The target is a LuxR C-terminal-related transcriptional regulator from Lysobacter, possibly a single domain of it.

Target sequence: MKYVVADDHLSSVLMVTKLLQDRMDVREEAISSAKDSEALFEVLDGVADGPVVVILDLVMPGKLKRLPLLRAVLDHAADIRVVAYSGSDSALLAEAVLDAGAFSYVSKGSSRSVLLEAIKSATQRNKYMDPQVDVQKNQGHPWRDLTPREASVIIMLCKGESVSSVAEALGITNKTVSSHKVRALQKLDLPESAGLTSYLINSGLTYLLDD

Starting minibinder sequence: GISDDDLEVGPVHRPDKDTVQGSVSLENVPRDDDSPAVKVEITVTNPDTGETVSKVVRIGPTSRIAFAKLHLPSDNPDVEFRASARIVAIDANQ

Structure prediction before any mutation:
């Protein structure tokens, strides 16, 4: 088993490396690190065909952040298992990270034993959610009732795109974009005049606005 | 359609002596714009006492996994809880 610690903070890299060595008896030559997304993909090229556990800071420097970064890492090779290691407390982000294919989500505010359990779970091909992340709040959250098209429409409108620009990007008509918007607003219990960006901020959904 | 055979139940984790965390996921089921929401009852049993607790969780149209925290205390630090799951509802865009 190979391990990659992807984090731009040296203290995080040292802590995770020490945790792997001291608590899991991982040899130094099985541990690599990367401080940005470009370095990460170079390291991943070097670990080739074996199973790899990546302890991934979702917001380290580079072109990609959070979910786009995670997707790119998972798509890089066949047996990459991601333990997301995030400073965010958003339970919706945490669930979205697992839905996107990460094995685990761990808050950087949680104890080292939580991170250790997440890493061990990934080595056994098991999913793990940091118990301090309150995913039960998500069960009733109306954002979870949106279809992918409805969510995409709302996100693109929040980024300032016109109905016509959204329609062109999604390969649908302006009328269909407006229909998706209306259905989304109804599910979110919002009027057509609603400040959608304010809704995303107040709901902990601003991670959806990453490129 | 979607049936109980499409469910995979994850291992039970113990964040503390009073709490268990279970998970359930959909396997081998496409998730796209037409995918329904799935309500799943996850059940956890303490094999030492037979005590059983359940919670209904929702796997949304874009999702494959849901987690549940349940109150199920045990004084045995080595207890191996059993978990199971069943579908209780399948709803389009609910």
């Amino acid at each position: 088993m190979k391990y990659v610690v992807a984090d731009d903070h040296l203290s995080s890299v040292l802590m995770v490396t020490k945790l792997l060595q001291d608590r899991m008896d991982v040899r130094e030559e099985a541990i690599s690190s990367a401080k940005d997304s470009e370095a990460l993909f170079e390291v991943l090229d070097g670990v080739a065909d074996g199973p790899v556990v990546v302890i991934l800071d979702l917001v380290m420097p580079g072109k990609l952040k959070r979910l786009p970064l995670l997707r790119a890492v998972l798509d890089h090779a066949a047996d990459i298992r991601v333990v997301a290691y995030s400073g965010s407390d958003s339970a919706l982000l945490a669930e979205a990270v697992l839905d996107a294919g990460a094995f685990s989500y761990v808050s950087k505010g949680s104890s080292r034993s939580v991170l250790l359990e997440a890493i061990k779970s990934a080595t056994q091909r098991n999913k793990y959610m940091d118990p301090q992340v309150d995913v039960q709040k998500n069960q009733g959250h109306p954002w979870r009732d949106l279809t992918p098209r409805e969510a995409s429409v709302i996100i693109m409108l929040c980024k300032g795109e016109s109905v016509s620009s959204v329609a062109e990007a999604l390969g649908i008509t302006n009328k269909t974009v407006s229909s998706h918007k209306v259905r989304a607003l109804q599910k979110l219990d919002l009027p057509e005049s609603a400040g959608l960006t304010s809704y995303l901020i107040n709901s902990g959904l601003t991670y959806l606005l990453d490129d | 359609g979607i049936s109980d055979d499409d469910l995979e139940v994850g291992p039970v984790h113990r964040p503390d002596k009073d709490t268990v965390q279970g998970s359930v996921s959909l396997e081998n089921v496409p998730r796209d714009d037409d995918s329904p929401a799935v309500k799943v009852e996850i059940t956890v049993t303490n094999p030492d006492t037979g005590e059983t607790v359940s919670k209904v969780v929702r796997i949304g149209p874009t999702s494959r996994i849901a987690f549940a925290k349940l109150h199920l205390p045990s004084d045995n630090p080595d207890v191996e809880f059993r978990a199971s799951a069943r579908i209780v509802a399948i709803d389009a865009n609910q």

All structures and binding outcomes here are computed predictions, not measurements.

## Trial 1: S23N

Binder Ser23, on strand 3, has no consistent contact with the target. The binder with S23N should bind more avidly than the starting design, and it becomes the template, the best design so far, on which further substitutions are made.

Asn23 just reaches target Lys127. Elsewhere, binder Pro61 settles against target Asp145 and Leu146, and binder Thr62 against Thr147. The gain may owe more to this closer fit than to the asparagine's own faint contact.

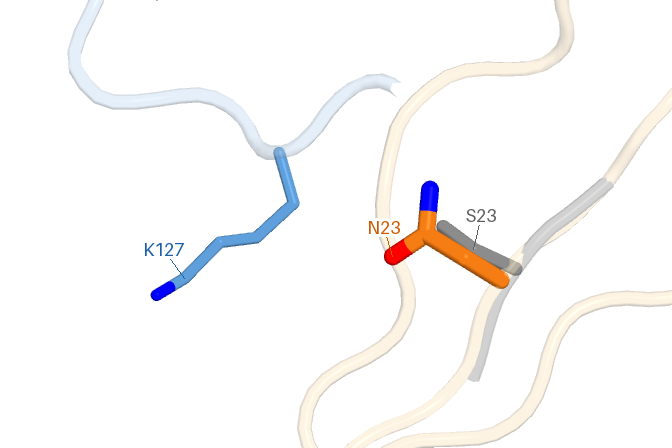
S23N beside target Lys127, with the old side chain in gray, the new one in orange and target residues in blue. These views use one predicted model apiece and draw its polar contacts as dashes; only those that persist from model to model count as bonds in the text.

## Trial 2: A68P

Binder Ala68, on strand 6, grazes target Gln136. With A68P, binding is expected to decrease sharply relative to the template, which stays unchanged.

The variant has no reliable docked arrangement. Proline lacks a backbone NH and restricts backbone angles, so it probably distorts the strand that presents binder Ile65 and Phe67 to the target.

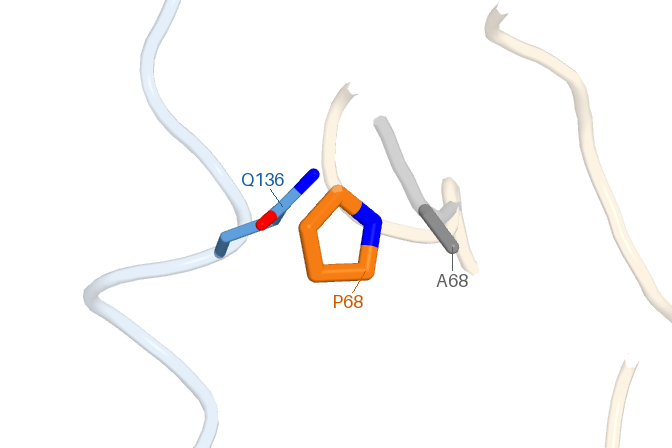
A68P near target Gln136, with the variant laid onto the earlier design's pose.

## Trial 3: I65D

Binder Ile65, on strand 6, rests against target Leu98 and Lys127, and its backbone hydrogen-bonds to Asp99. Predicted binding suffers badly with I65D, and the template stands.

Asp65 forms a salt bridge with target Lys127 but gives up Leu98 and Asp99, while binder Asp33 loses target Arg149. An ion pair seems a poor exchange for nonpolar packing here, particularly when it brings a carboxylate near the target's acidic Asp99.

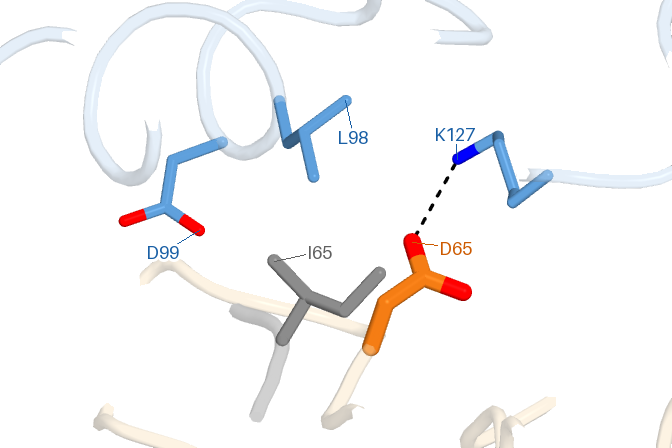
I65D with target Leu98, Asp99 and Lys127.

## Trial 4: S63A

Binder Ser63, in a loop, hydrogen-bonds to target Asp99. The S63A variant is predicted to perform worse than the template and is dropped.

Ala63 only brushes Asp99. The likely cost is that it removes the hydroxyl and is too small to offer useful packing in its place.

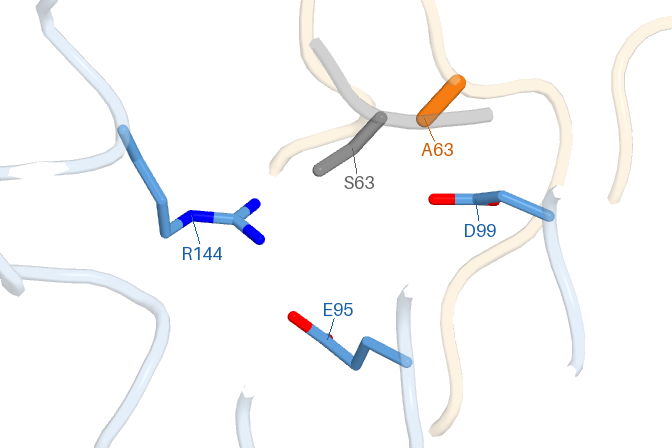
S63A with target Glu95, Asp99 and Arg144.

## Trial 5: P11L/H13Y/P61E

Binder Pro11, in a loop, touches target Asn126. Binder His13, on strand 2, hydrogen-bonds to target Glu117 and lies against Tyr128, while binder Pro61, in another loop, meets target Asp145, Leu146 and Thr147. The computed verdict on P11L/H13Y/P61E is much weaker binding, so none is kept.

No dependable pose emerges. Replacing the prolines may loosen their loops, and Glu61 would put negative charge beside target Asp145, but the substitutions' separate effects cannot be told apart.

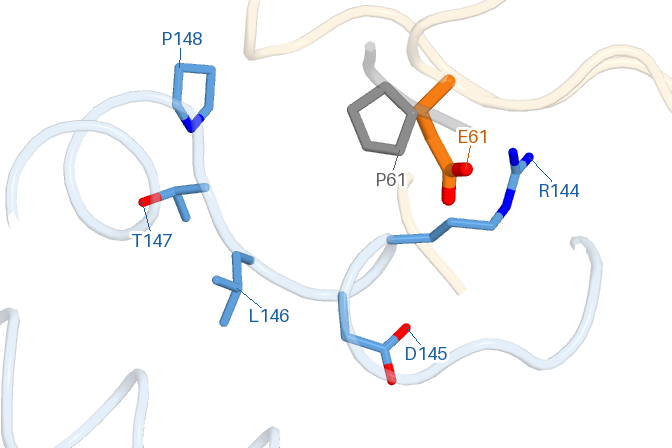
P61E with target Arg144, Asp145, Leu146, Thr147 and Pro148.

## Trial 6: V57S

Binder Val57, on strand 5, leans on target Gln139. The binder with V57S should bind less avidly than the template, which is retained.

Ser57 makes only glancing contact with target Gln136 and Gln139, and binder Pro61 comes away from Asp145 and Leu146. Valine's branched side chain probably both fills this space and steadies the strand leading into the Pro61 loop.

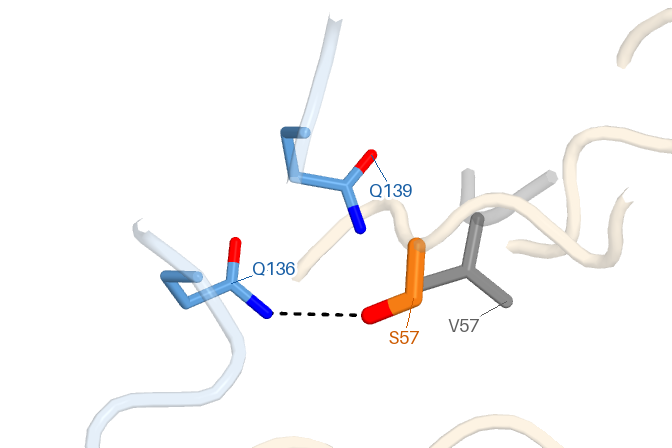
V57S with target Gln136 and Gln139.

## Trial 7: D33N

Binder Asp33, in a loop, lies against target Arg149, forming a salt bridge with it and a hydrogen bond to its backbone. With D33N, binding is expected to fall far below that of the template, and the substitution is discarded.

Asn33 touches target Pro148 instead. Binder Arg58 also loses its backbone hydrogen bonds to target Gln139 and Arg144 and its salt bridge with Asp145, bonding to Gln136 instead. The size of the loss plausibly reflects this wider rearrangement more than the missing charge itself.

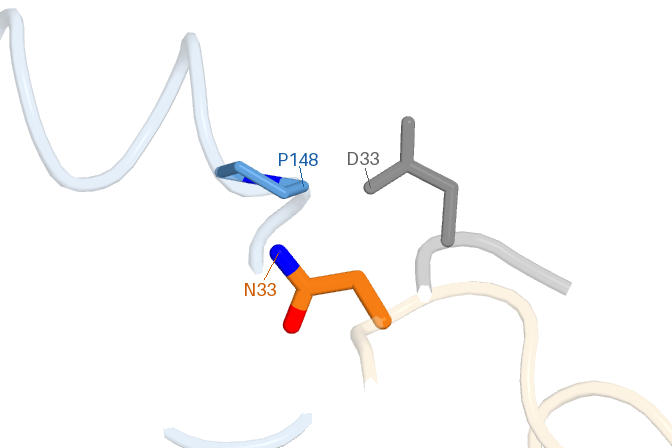
D33N near target Pro148, with the old binder laid onto the new pose.

## Trial 8: H13R/Q21V/N93Y

Binder His13 contacts target Glu117 and Tyr128, binder Gln21 on strand 3 hydrogen-bonds to the backbone of target Met129, and binder Asn93, in a loop, skims target Thr147. Predicted binding suffers severely with H13R/Q21V/N93Y, leaving the template as it is.

The model finds no convincing placement for this variant. Valine cannot make the glutamine's hydrogen bond, and arginine may fit poorly where a compact ring sat, but no single substitution can be blamed.

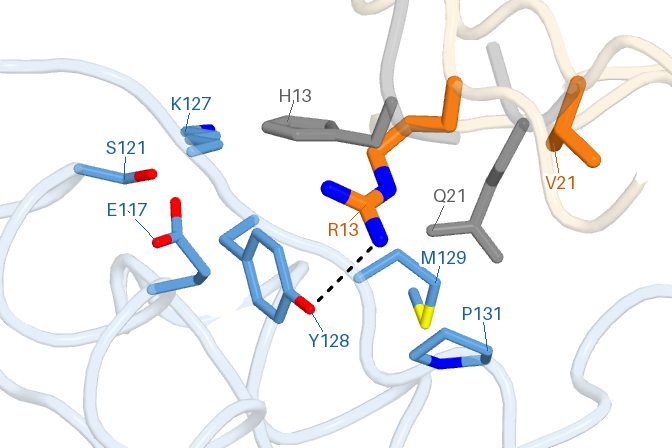
H13R/Q21V with target Glu117, Ser121, Lys127, Tyr128, Met129 and Pro131.

## Trial 9: R64H

Binder Arg64, in a loop, hydrogen-bonds through its backbone to target Asp99. The R64H variant is modelled as binding worse than the template and is not kept.

His64 hardly meets Asp99, and the binder shifts. Its Glu27 gains a salt bridge with target Lys127, but its Asp33 loses Arg149 and its Arg58 trades Gln139 for Gln136. Since the original bond came from the backbone, arginine may act indirectly, through loop shape or attraction to this acidic patch.

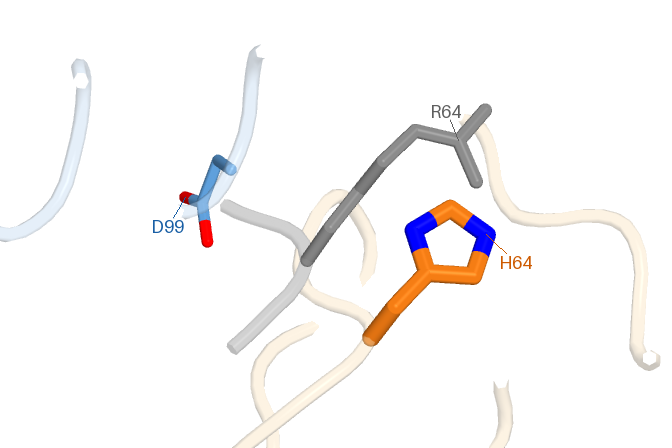
R64H beside target Asp99.

## Trial 10: S35A

Binder Ser35, in the same loop as Asp33, makes no lasting contact with the target. The predicted verdict on S35A is greatly improved binding, and this variant becomes the template.

Ala35 does not engage the target either, so the contacts do not explain the gain. An effect on the loop's preferred shape is one possibility.

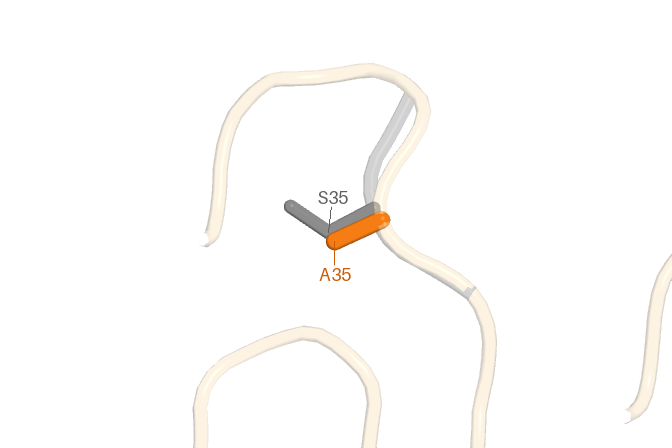
S35A, with no target residue close enough to be drawn.

## Trial 11: Q21M

Binder Gln21 hydrogen-bonds to the backbone of target Met129. The binder with Q21M should bind less avidly than the template, which stays in place.

Met21 only grazes Met129. Binder His13 swaps target Glu117 for the backbone of Lys127, and binder Phe67 loses Tyr128, although Val57 and Ile65 gain some packing. In this setting, methionine appears to surrender a hydrogen bond without seating closely enough to compensate.

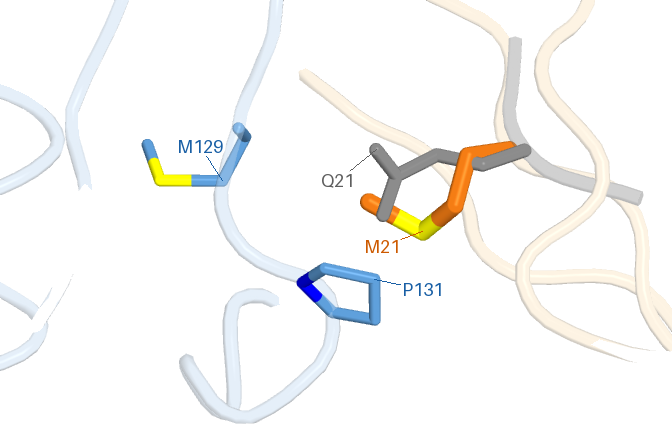
Q21M with target Met129 and Pro131.

## Trial 12: D33E

In the current template, binder Asp33 rests against target Arg149. With D33E, binding is expected to decrease steeply, so aspartate stays.

Glu33 holds no stable contact, and the pose moves. Binder Arg58 again loses its bonds to target Gln139, Arg144 and Asp145. Keeping the charge is evidently not enough, and the longer side chain may simply not fit against Arg149 in the original pose.

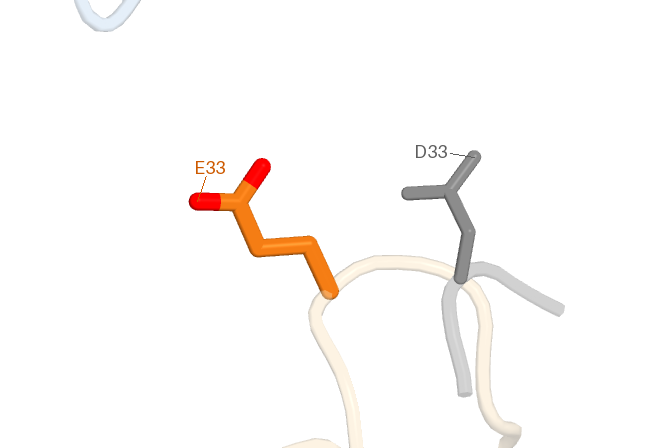
D33E, with the old binder laid onto the new pose and no target residue near enough to be drawn.

## Trial 13: P15N/Q21M/G60A

Binder Pro15, on strand 2, touches target Pro131, binder Gln21 bonds to the backbone of target Met129, and binder Gly60, in a loop, is just within reach of target Arg144. Predicted binding improves with P15N/Q21M/G60A, and all three pass into the new template.

Asn15 keeps the Pro131 contact, Met21 now nestles against target Met129 and Val135, and Ala60 sets its methyl group against Arg144. The changes at binder His13, Val57, Ile65 and Phe67 seen with Q21M alone recur, and binder Lys69 loses its bond to the Pro131 backbone.

Because Q21M alone was unfavorable, the gain seems to need one or both of its partners. They may help methionine seat or contribute on their own, and this trial cannot distinguish the two.

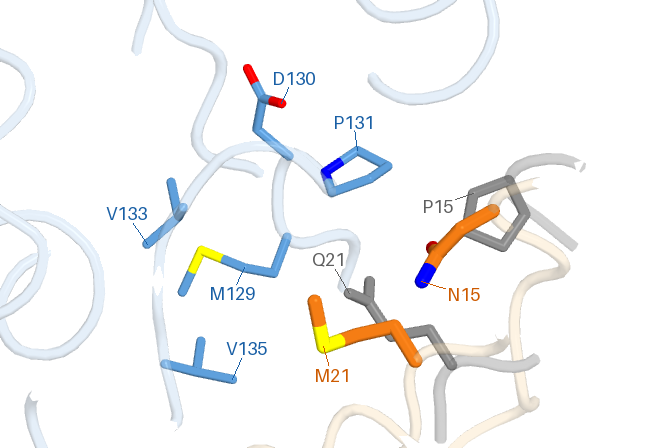
P15N/Q21M with target Met129, Asp130, Pro131, Val133 and Val135.

## Trial 14: P11V

Binder Pro11 sits against target Asn126. The P11V variant is predicted to perform far worse than the template and is set aside.

Val11 leaves the target, while binder Val12 moves against target Lys127, Tyr128 and Met129, and binder His13 loses its bond to the Lys127 backbone. Proline's rigidity probably holds this segment in register, which would also fit the outcome of the earlier variant containing P11L.

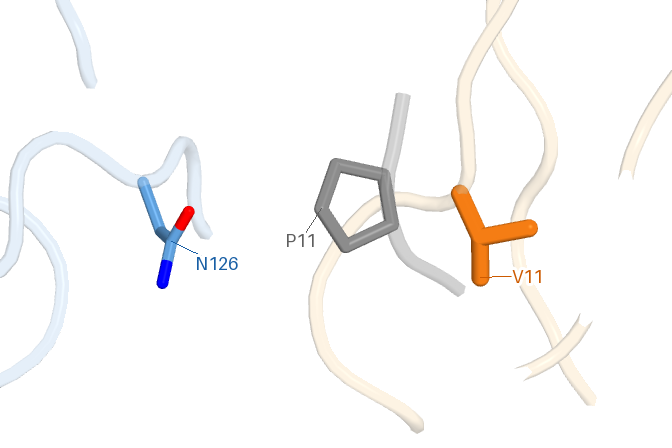
P11V beside target Asn126.

## Trial 15: D33V

Binder Asp33 here both lies against target Arg149 and forms a salt bridge with it. The computed verdict on D33V is about steady binding, and the template is unchanged.

Val33 keeps the packing against Arg149 without the charge. Binder Ser63 loses its bond to target Asp99, while binder Arg58 is no longer close to the like charge of target Arg144. Taken with asparagine and glutamate, which both lost Arg149, this suggests that fit against that residue matters more than the salt bridge, though the three were tried on different templates.

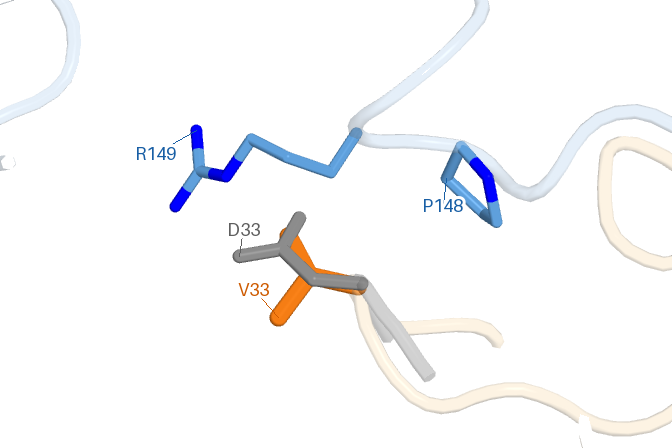
D33V with target Pro148 and Arg149.

## Trial 16: A66I

Binder Ala66, on strand 6, lightly touches target Gln139. The binder with A66I should bind about as avidly as the template, so alanine remains.

Ile66 skims target Glu95, Gln139 and Arg144. Binder Phe67 gains contact with target Lys127, while binder Ser63 loses its hydrogen bond to Asp99. There seems to be room for bulk here, but these polar neighbors offer it little reward.

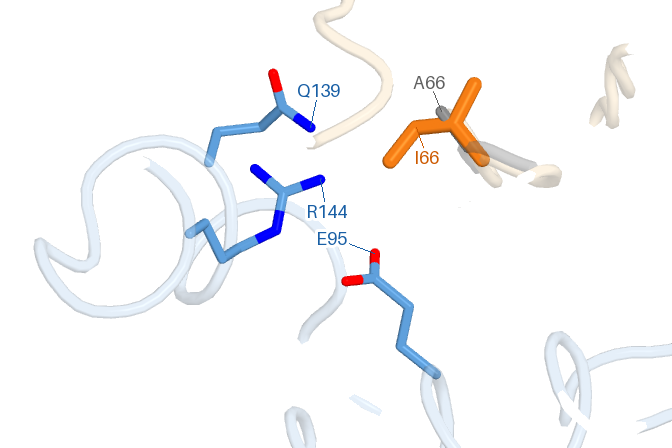
A66I with target Glu95, Gln139 and Arg144.

## Trial 17: S63F

Binder Ser63 still hydrogen-bonds to target Asp99. With S63F, binding is expected to stay roughly level with the template, and the substitution is not adopted.

Phe63 spreads across target Glu95, Ala96 and Asp99, and the backbone of binder Ile65 gains a hydrogen bond to Asp99. These contacts plausibly make up for the missing hydroxyl, as alanine could not.

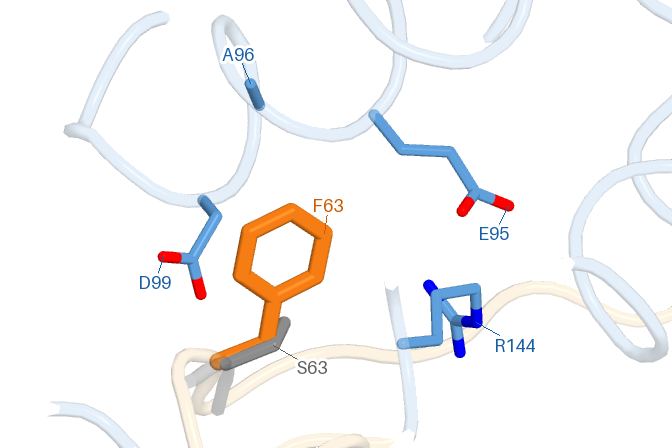
S63F with target Glu95, Ala96, Asp99 and Arg144.

## Trial 18: A68T

Binder Ala68 now brushes target Val135. Predicted binding is essentially unaffected by A68T, and the template stands.

Thr68 hydrogen-bonds to target Gln136 while binder Lys55 loses its own bond to that residue, so the effects may cancel. Binder Lys69 also regains the backbone of target Pro131. Threonine suits a strand, which probably explains why it is tolerated where proline was not.

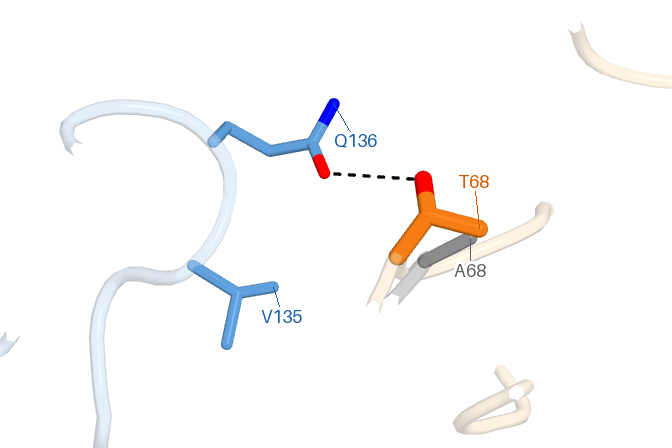
A68T with target Val135 and Gln136.

## The final design

The best design overall is the template from trial 13, carrying P15N/Q21M/S23N/S35A/G60A. It is predicted to bind far better than the starting design, with a confidently modelled interface.

Final sequence: GISDDDLEVGPVHRNDKDTVMGNVSLENVPRDDDAPAVKVEITVTNPDTGETVSKVVRIAPTSRIAFAKLHLPSDNPDVEFRASARIVAIDANQ

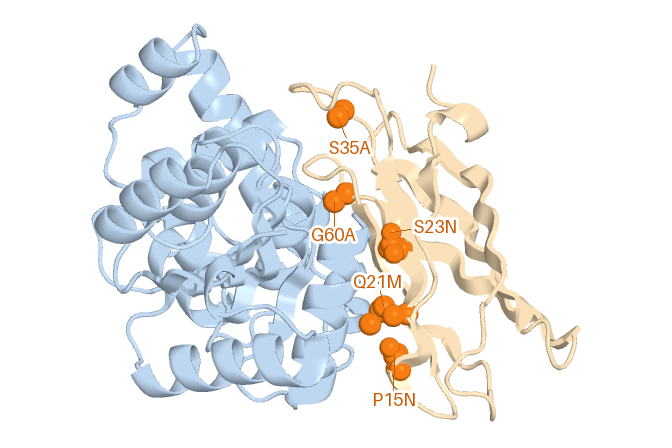
The final complex, with the target in pale blue, the binder in pale orange and side chains that differ from the start as orange spheres.

## What this target wants

The predictions favor nonpolar side chains on strand 6, with binder Ile65 against target Asp99 and Lys127, and binder Phe67 against target Glu95, Leu98, Met129 and Val135, although Phe67 was never varied. Along the target loop from Asn126 to Pro131, they favor a rigid proline at binder position 11, with His13 beside it. Methionine at binder position 21 is favored only in the company of P15N/G60A.

On the other side of the site, the favored pose keeps binder Val57 against target Gln139 and binder Arg58 bonded to Gln139, Arg144 and Asp145. Binder position 33 needs a compact residue that stays against target Arg149, either aspartate or valine. Near target Asp99, the predictions favor arginine at binder position 64 and either a hydrogen-bonding serine or a broad aromatic ring at 63. Asn23 and especially Ala35 are worth keeping despite little or no direct contact, while binder positions 66 and 68 accept isoleucine and threonine, respectively, without gain.

In the binder, the predictions argue against proline at 68, aspartate at 65, valine at 11, asparagine or glutamate at 33, serine at 57, alanine at 63 and histidine at 64. Throughout, preserving the fit of the whole interface appears to count for more than adding a single salt bridge or hydrogen bond.